The starting design is a 77-residue minibinder that lays its second and third helices against a mostly helical face of its target, the fructose-specific IIB subunit of a bacterial phosphotransferase system (PTS).

Target sequence: MKKIVAITACPTGIAHTFMAAKALETAGKKLNYDIKVETQGATGIKNKITVQEIADADAVIFAVETKVREEERFKDKIIHKISVKEAIKNAEKAINDALAL

Starting design: NNLSEAEARRIVDENVQLFEDTLERILRELPGISDSTLIDVAIEFADYIEENIESEDVVRRIMKRAWNILMSILASR

The two are predicted to dock like this:
Amino acid sequence: MKKIVAITACPTGIAHTFMAAKALETAGKKLNYDIKVETQGATGIKNKITVQEIADADAVIFAVETKVREEERFKDKIIHKISVKEAIKNAEKAINDALAL
Amino acid sequence: NNLSEAEARRIVDENVQLFEDTLERILRELPGISDSTLIDVAIEFADYIEENIESEDVVRRIMKRAWNILMSILASR
Repeated sequence: MKKIVAITACPTGIAHTFMAAKALETAGKKLNYDIKVETQGATGIKNKITVQEIADADAVIFAVETKVREEERFKDKIIHKISVKEAIKNAEKAINDALAL
Repeated sequence: NNLSEAEARRIVDENVQLFEDTLERILRELPGISDSTLIDVAIEFADYIEENIESEDVVRRIMKRAWNILMSILASR
């Protein structure tokens, strides 16, 4: 089973950050992939991706409008970077594109 | 914020109802509206929620239910 990890982060607020996370989770389940989405907001990091999960990931997505906190965790991974709105509107495409890298 | 659970639940229910009523009205008035445009409406709803709700917990609860409503509507079309 393919393993996807993603980060969502948006300066406009947690509502859009969470919506992008739900869109990616919905798409990952529909595609029958294992997906974990970390959200980063003003109150901190939620659902934090572990070092082991990063190592095991077949794809990494940053769906972000701001700098990713603790980005160095991903220094050895190829990252598919998109906007928050793109993740909300085209999450399946985002996952498939990330897997093709 | 010192919201009781009962007050938080009331706020969640009210905003979820607002979202659902808004989508139902749009679908009635514009039956040919695209799925992409309905998603844009949900993005604007997220703007509204962010501007009006301070509690992160309440925001997450509203958006979870709103997302499920949107997905149900898109699946039925």

On the binder's second helix, S36 and D40 pair with target K89, I43 lies against target M19, K85, I88 and K89, and A46 and D47 meet target H16. Binder E50 hydrogen bonds to the backbone of target I14 and A15. The third helix runs from E56, beside target I14 and T43, past target F18, to W67 and M71 at target T26. All structures and outcomes described here are computational predictions, untested by experiment. Each mutant is compared with the parent sequence, meaning the best design up to that point.

K64E, on the third helix, raises computed binding sharply and is carried forward. The lysine rests on target F18, whereas the glutamate has no stable partner. Nearby, binder E56 gains a salt bridge to target K46, and binder R60 lets go of target I14 and T39. Removing a positive charge probably suits a surface that carries K22 and K46.

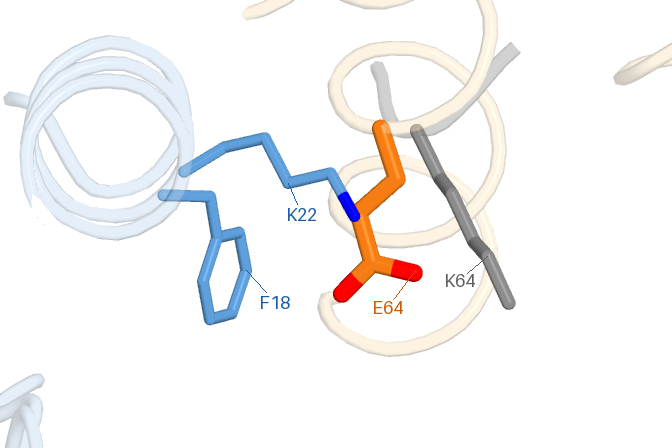
K64E beside target F18 and K22, with the old side chain in gray, the new one in orange and target residues in blue. Here and below, any dashes link polar atoms that lie close in one sampled model; the description keeps to bonds found in a majority of the models.

With M63Q, computed binding drops steeply. The parent's methionine reaches from the third helix to target A15 and M19, and a polar amide is likely a poor match for that nonpolar patch. The mutant cannot be placed reliably on the target, so its contacts are unknown.

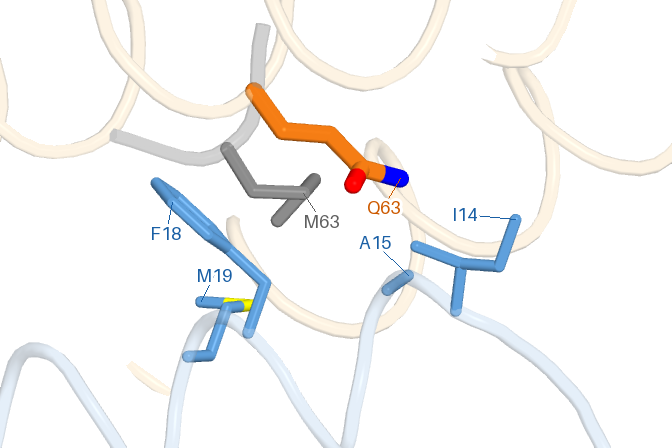
M63Q with target I14, A15, F18 and M19.

The second-helix mutation E50F also brings computed binding far down. Glutamate lies along target T12 to A15 and hydrogen bonds to the backbone of I14 and A15. Phenylalanine still covers T12 to I14 but cannot make those bonds, and binder V59 loses target I14. Backbone amides exposed at the start of a helix, as here, favor an acceptor such as a carboxylate, which may explain the loss.

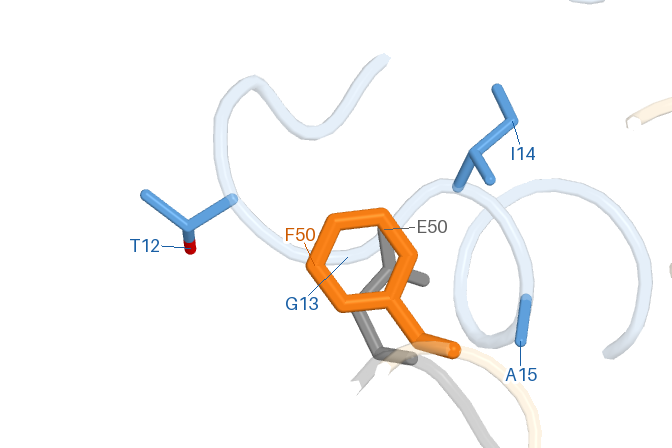
E50F with target T12, G13, I14 and A15.

Computed binding falls a long way with binder A42L. Alanine only grazes target M19, while leucine sits against it. However, binder I43 loses its backbone hydrogen bond to target H16, binder A46 leaves target A15, and binder E56 loses its salt bridge to target K46. The added bulk seems to displace the second helix.

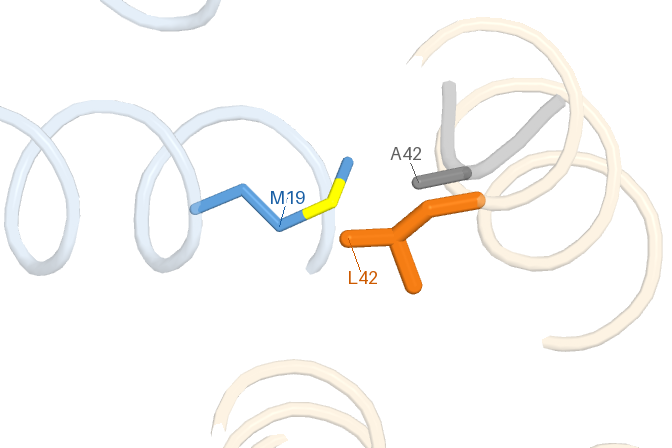
Binder A42L next to target M19.

E50D moves computed binding up and joins K64E in the parent sequence. The shorter side chain gives up packing against target T12 and I14, but keeps the backbone hydrogen bonds to I14 and A15 and adds a bond to H16. Binder I49 now reaches target A15, although the backbone bond from binder I43 to target H16 is lost. Taken with E50F, this suggests that a well-placed carboxylate matters more here than the surface covered.

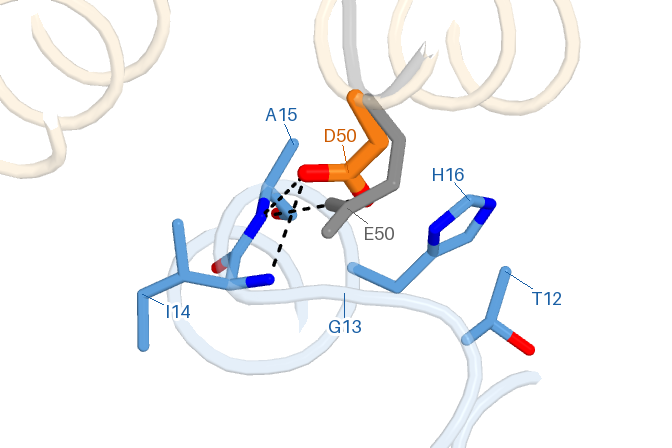
E50D with target residues T12 to H16.

The double mutant I43A/R60Q lowers computed binding. On the second helix, alanine gives up the isoleucine's packing against target M19, K85, I88 and K89 and makes only a backbone hydrogen bond to H16. On the third, glutamine keeps the arginine's contact with target F18 and adds a hydrogen bond to K46. The lost packing is a plausible cause, but neither mutation is tested alone.

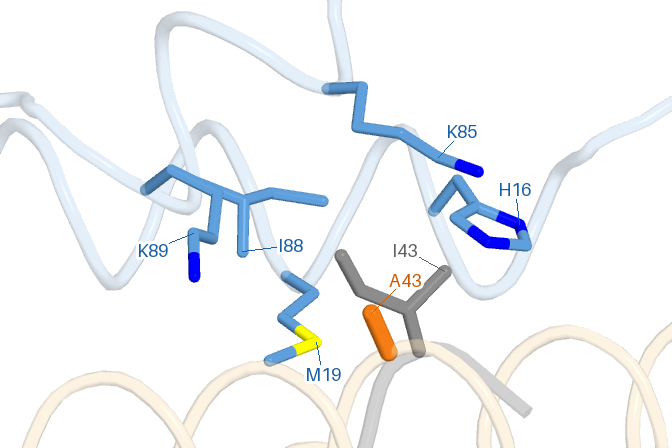
I43A with target H16, M19, K85, I88 and K89.

W67F, further along the third helix, takes computed binding down. Phenylalanine still touches target K22, A23 and T26, but lacks the tryptophan's contact with M19 and its hydrogen bond to T26. New contacts from binder A42 and I43 to target M19 and H16, respectively, apparently do not make up for the smaller ring and its missing NH group.

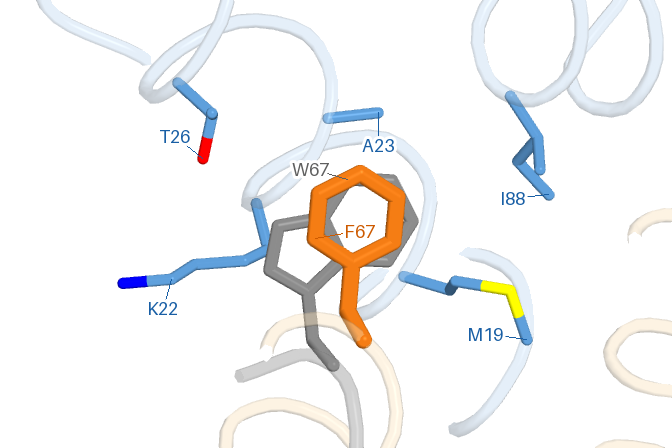
W67F with target M19, K22, A23, T26 and I88.

V59I leaves computed binding essentially unchanged, and valine is retained. Both side chains lie against target I14 and A15, so this third-helix site seems to have room for an extra carbon without profiting from it.

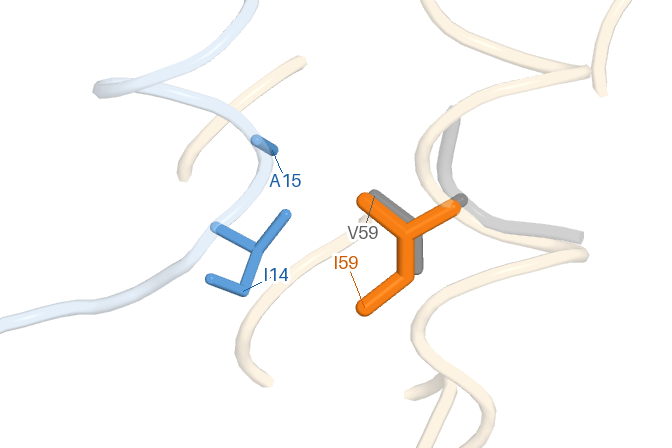
V59I beside target I14 and A15.

With D47S/R60E, computed binding goes up, and both mutations enter the parent sequence. Serine keeps the aspartate's hydrogen bond to target H16 without packing against it, and the backbone bond from binder I43 to that histidine returns. Glutamate, like the arginine, rests on target F18, but it also lies against target K46 and forms a salt bridge with it. Better charge pairing may contribute, although the effects of the two mutations cannot be separated.

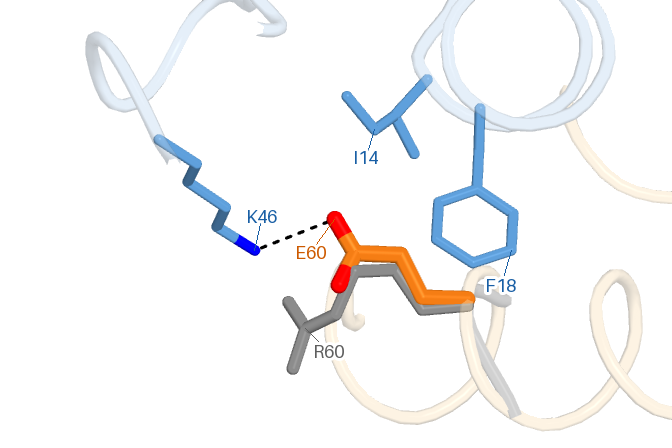
R60E with target I14, F18 and K46.

A46F causes a large fall in computed binding. Alanine fits against target A15 and H16, whereas phenylalanine leaves both and touches M19 instead. Binder I39 gains contact with target K89, and binder E60 stops packing against target K46. The second helix probably passes too close to the target here to accommodate a ring.

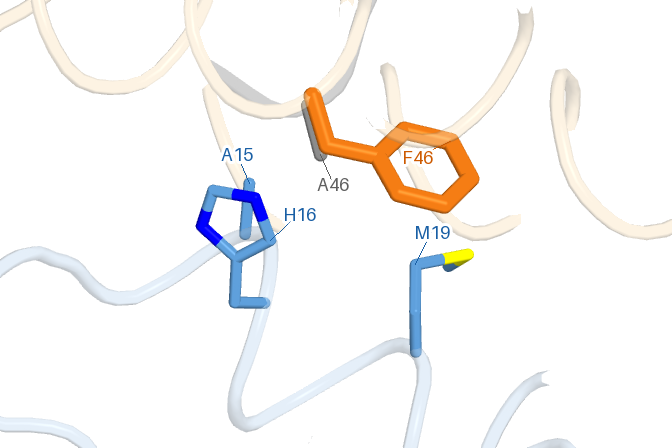
A46F with target A15, H16 and M19.

For W67K, computed binding is far lower. Tryptophan covers target M19, K22 and A23 and hydrogen bonds to T26, while lysine merely brushes K22. Also lost are the hydrogen bond from binder D50 to target H16, the packing of binder E60 against target K46, and a salt bridge that binder E64 makes with target K22 in the parent. The drop is greater than with W67F, plausibly because the aromatic surface is gone entirely and like charges are brought together.

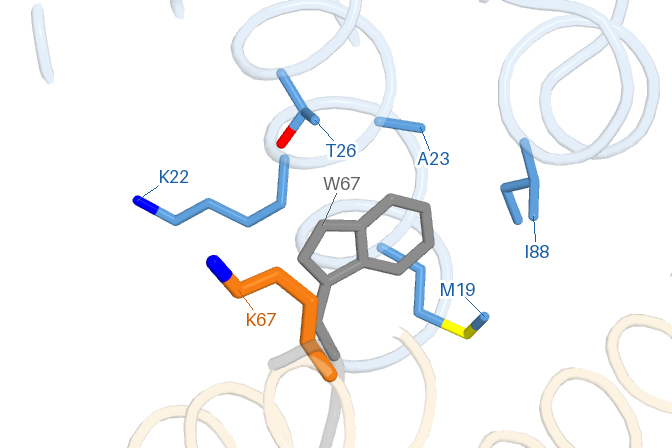
W67K with target M19, K22, A23, T26 and I88.

Computed binding holds steady with I39V, which is not kept. Both isoleucine and valine only skim target M19, I88 and K89, consistent with a marginal role for this second-helix position.

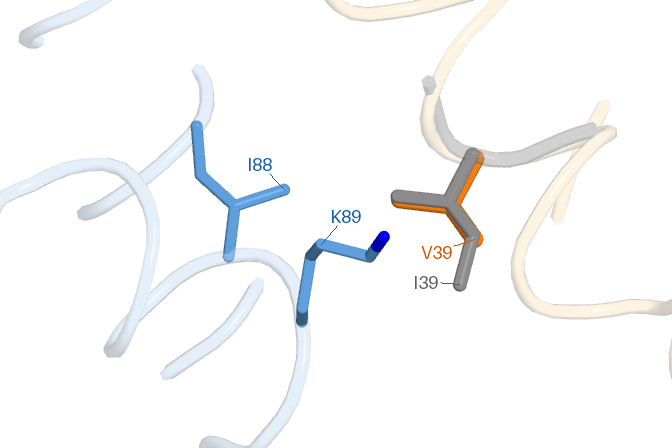
I39V near target I88 and K89.

E56Q makes no appreciable difference to computed binding, and the parent sequence stands. Glutamine retains the contact with target I14 and the hydrogen bond to T43, but loses the packing against T43 and the salt bridge to K46. That bridge appears dispensable, perhaps because binder E60 pairs with the same lysine.

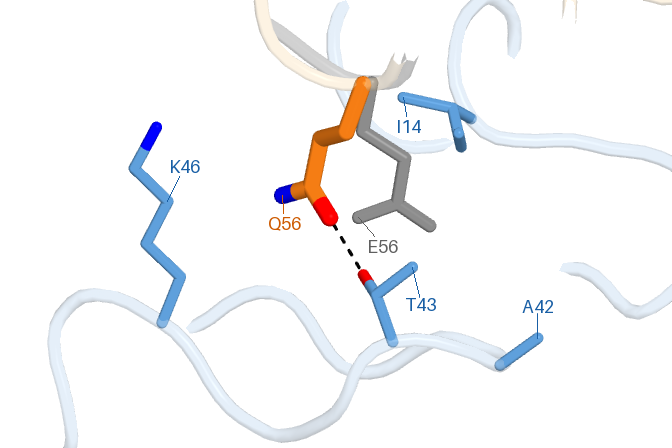
E56Q with target I14, A42, T43 and K46.

After E64A, computed binding stays about level, so glutamate remains. Alanine still touches target F18 but forfeits the salt bridge to K22, while binder M71 gains contact with target T26. This suggests that the gain from K64E owes more to removing lysine than to adding glutamate, although the two mutations are made in different backgrounds.

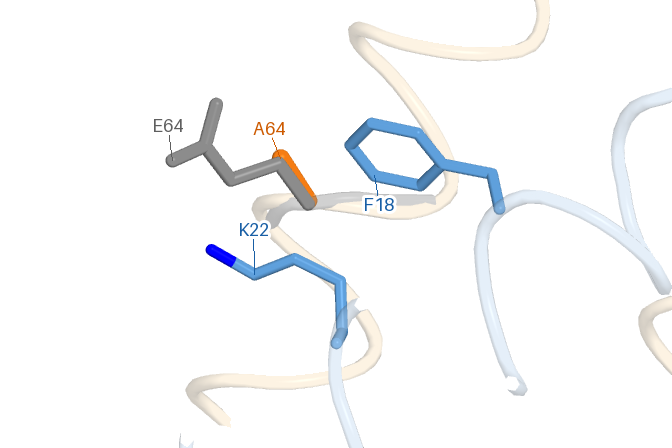
E64A beside target F18 and K22.

A46N sends computed binding sharply down. The parent's alanine nestles against target A15 and H16, but the mutant has no dependable modelled position from which to read contacts. Since both a polar amide and a nonpolar ring fare badly here, limited space is the simplest inference.

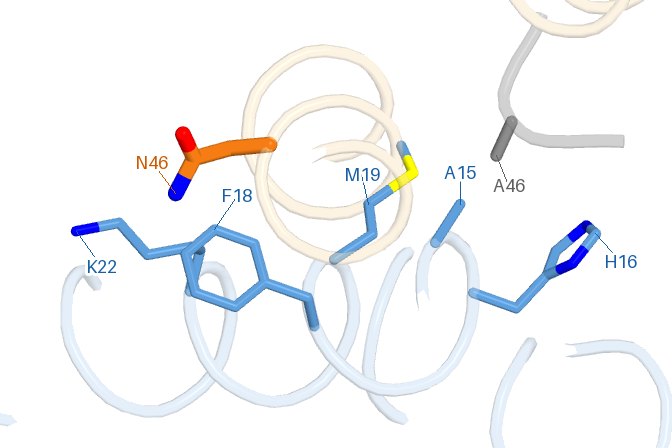
A46N laid onto the parent's pose, with target A15, H16, F18, M19 and K22.

D40P reduces computed binding. Aspartate forms salt bridges with target K85 and K89, whereas proline has no lasting contact. Binder S36 also loses its hydrogen bond to target K89, and binder I43 leaves target M19, although binder I39, A42 and M71 pick up target K89, M19 and T26, respectively. The lost charge and proline's tendency to distort a helix may both contribute.

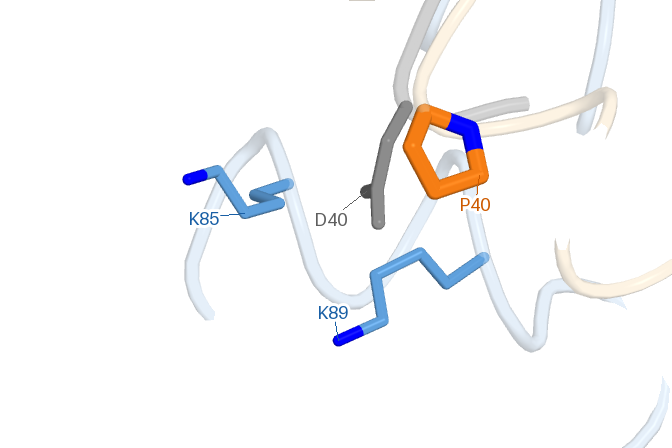
D40P with target K85 and K89.

The best design overall is D47S/E50D/R60E/K64E, with computed binding far above that of the starting design.

Final sequence: NNLSEAEARRIVDENVQLFEDTLERILRELPGISDSTLIDVAIEFASYIDENIESEDVVERIMERAWNILMSILASR

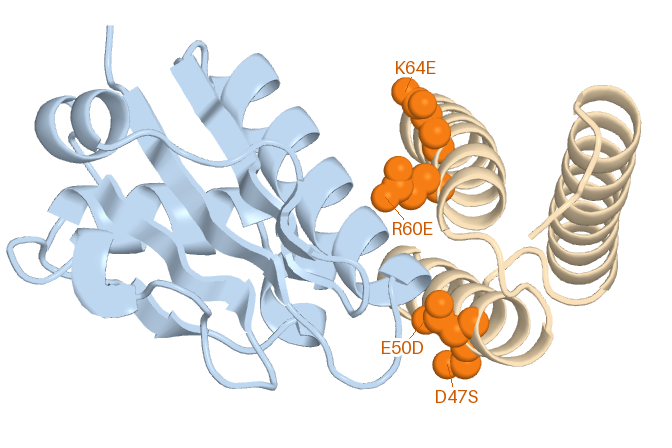
The final complex, with the target in pale blue, the binder in pale orange and the side chains of D47S/E50D/R60E/K64E as orange spheres.

In this confidently modelled interface, the predictions favor a closely fitted nonpolar core over target I14, A15, F18 and M19. Binder position 63 prefers methionine to glutamine, position 59 accepts valine or isoleucine, and position 67 does best with tryptophan, which offers both a broad ring and a hydrogen bond to target T26. Binder I43 probably belongs to this core too, though the evidence comes from a double mutant. Binder positions 42 and 46 favor a side chain as small as alanine. Position 50 favors a carboxylate, aspartate over glutamate, facing the backbone of target I14 to H16, and S47 supplies a further hydrogen bond to that histidine.

Around the core, the predictions favor acidic or neutral side chains opposite the target's lysines, with binder D40 facing K85 and K89 and binder E60 facing K46. The charge at either binder position 56 or 64 can be removed with little predicted effect. The choices to avoid are lysine at binder position 64 or 67, added bulk at 42 or 46, a polar amide at 63, proline at 40, and a side chain at 50 that cannot accept hydrogen bonds from the target's backbone.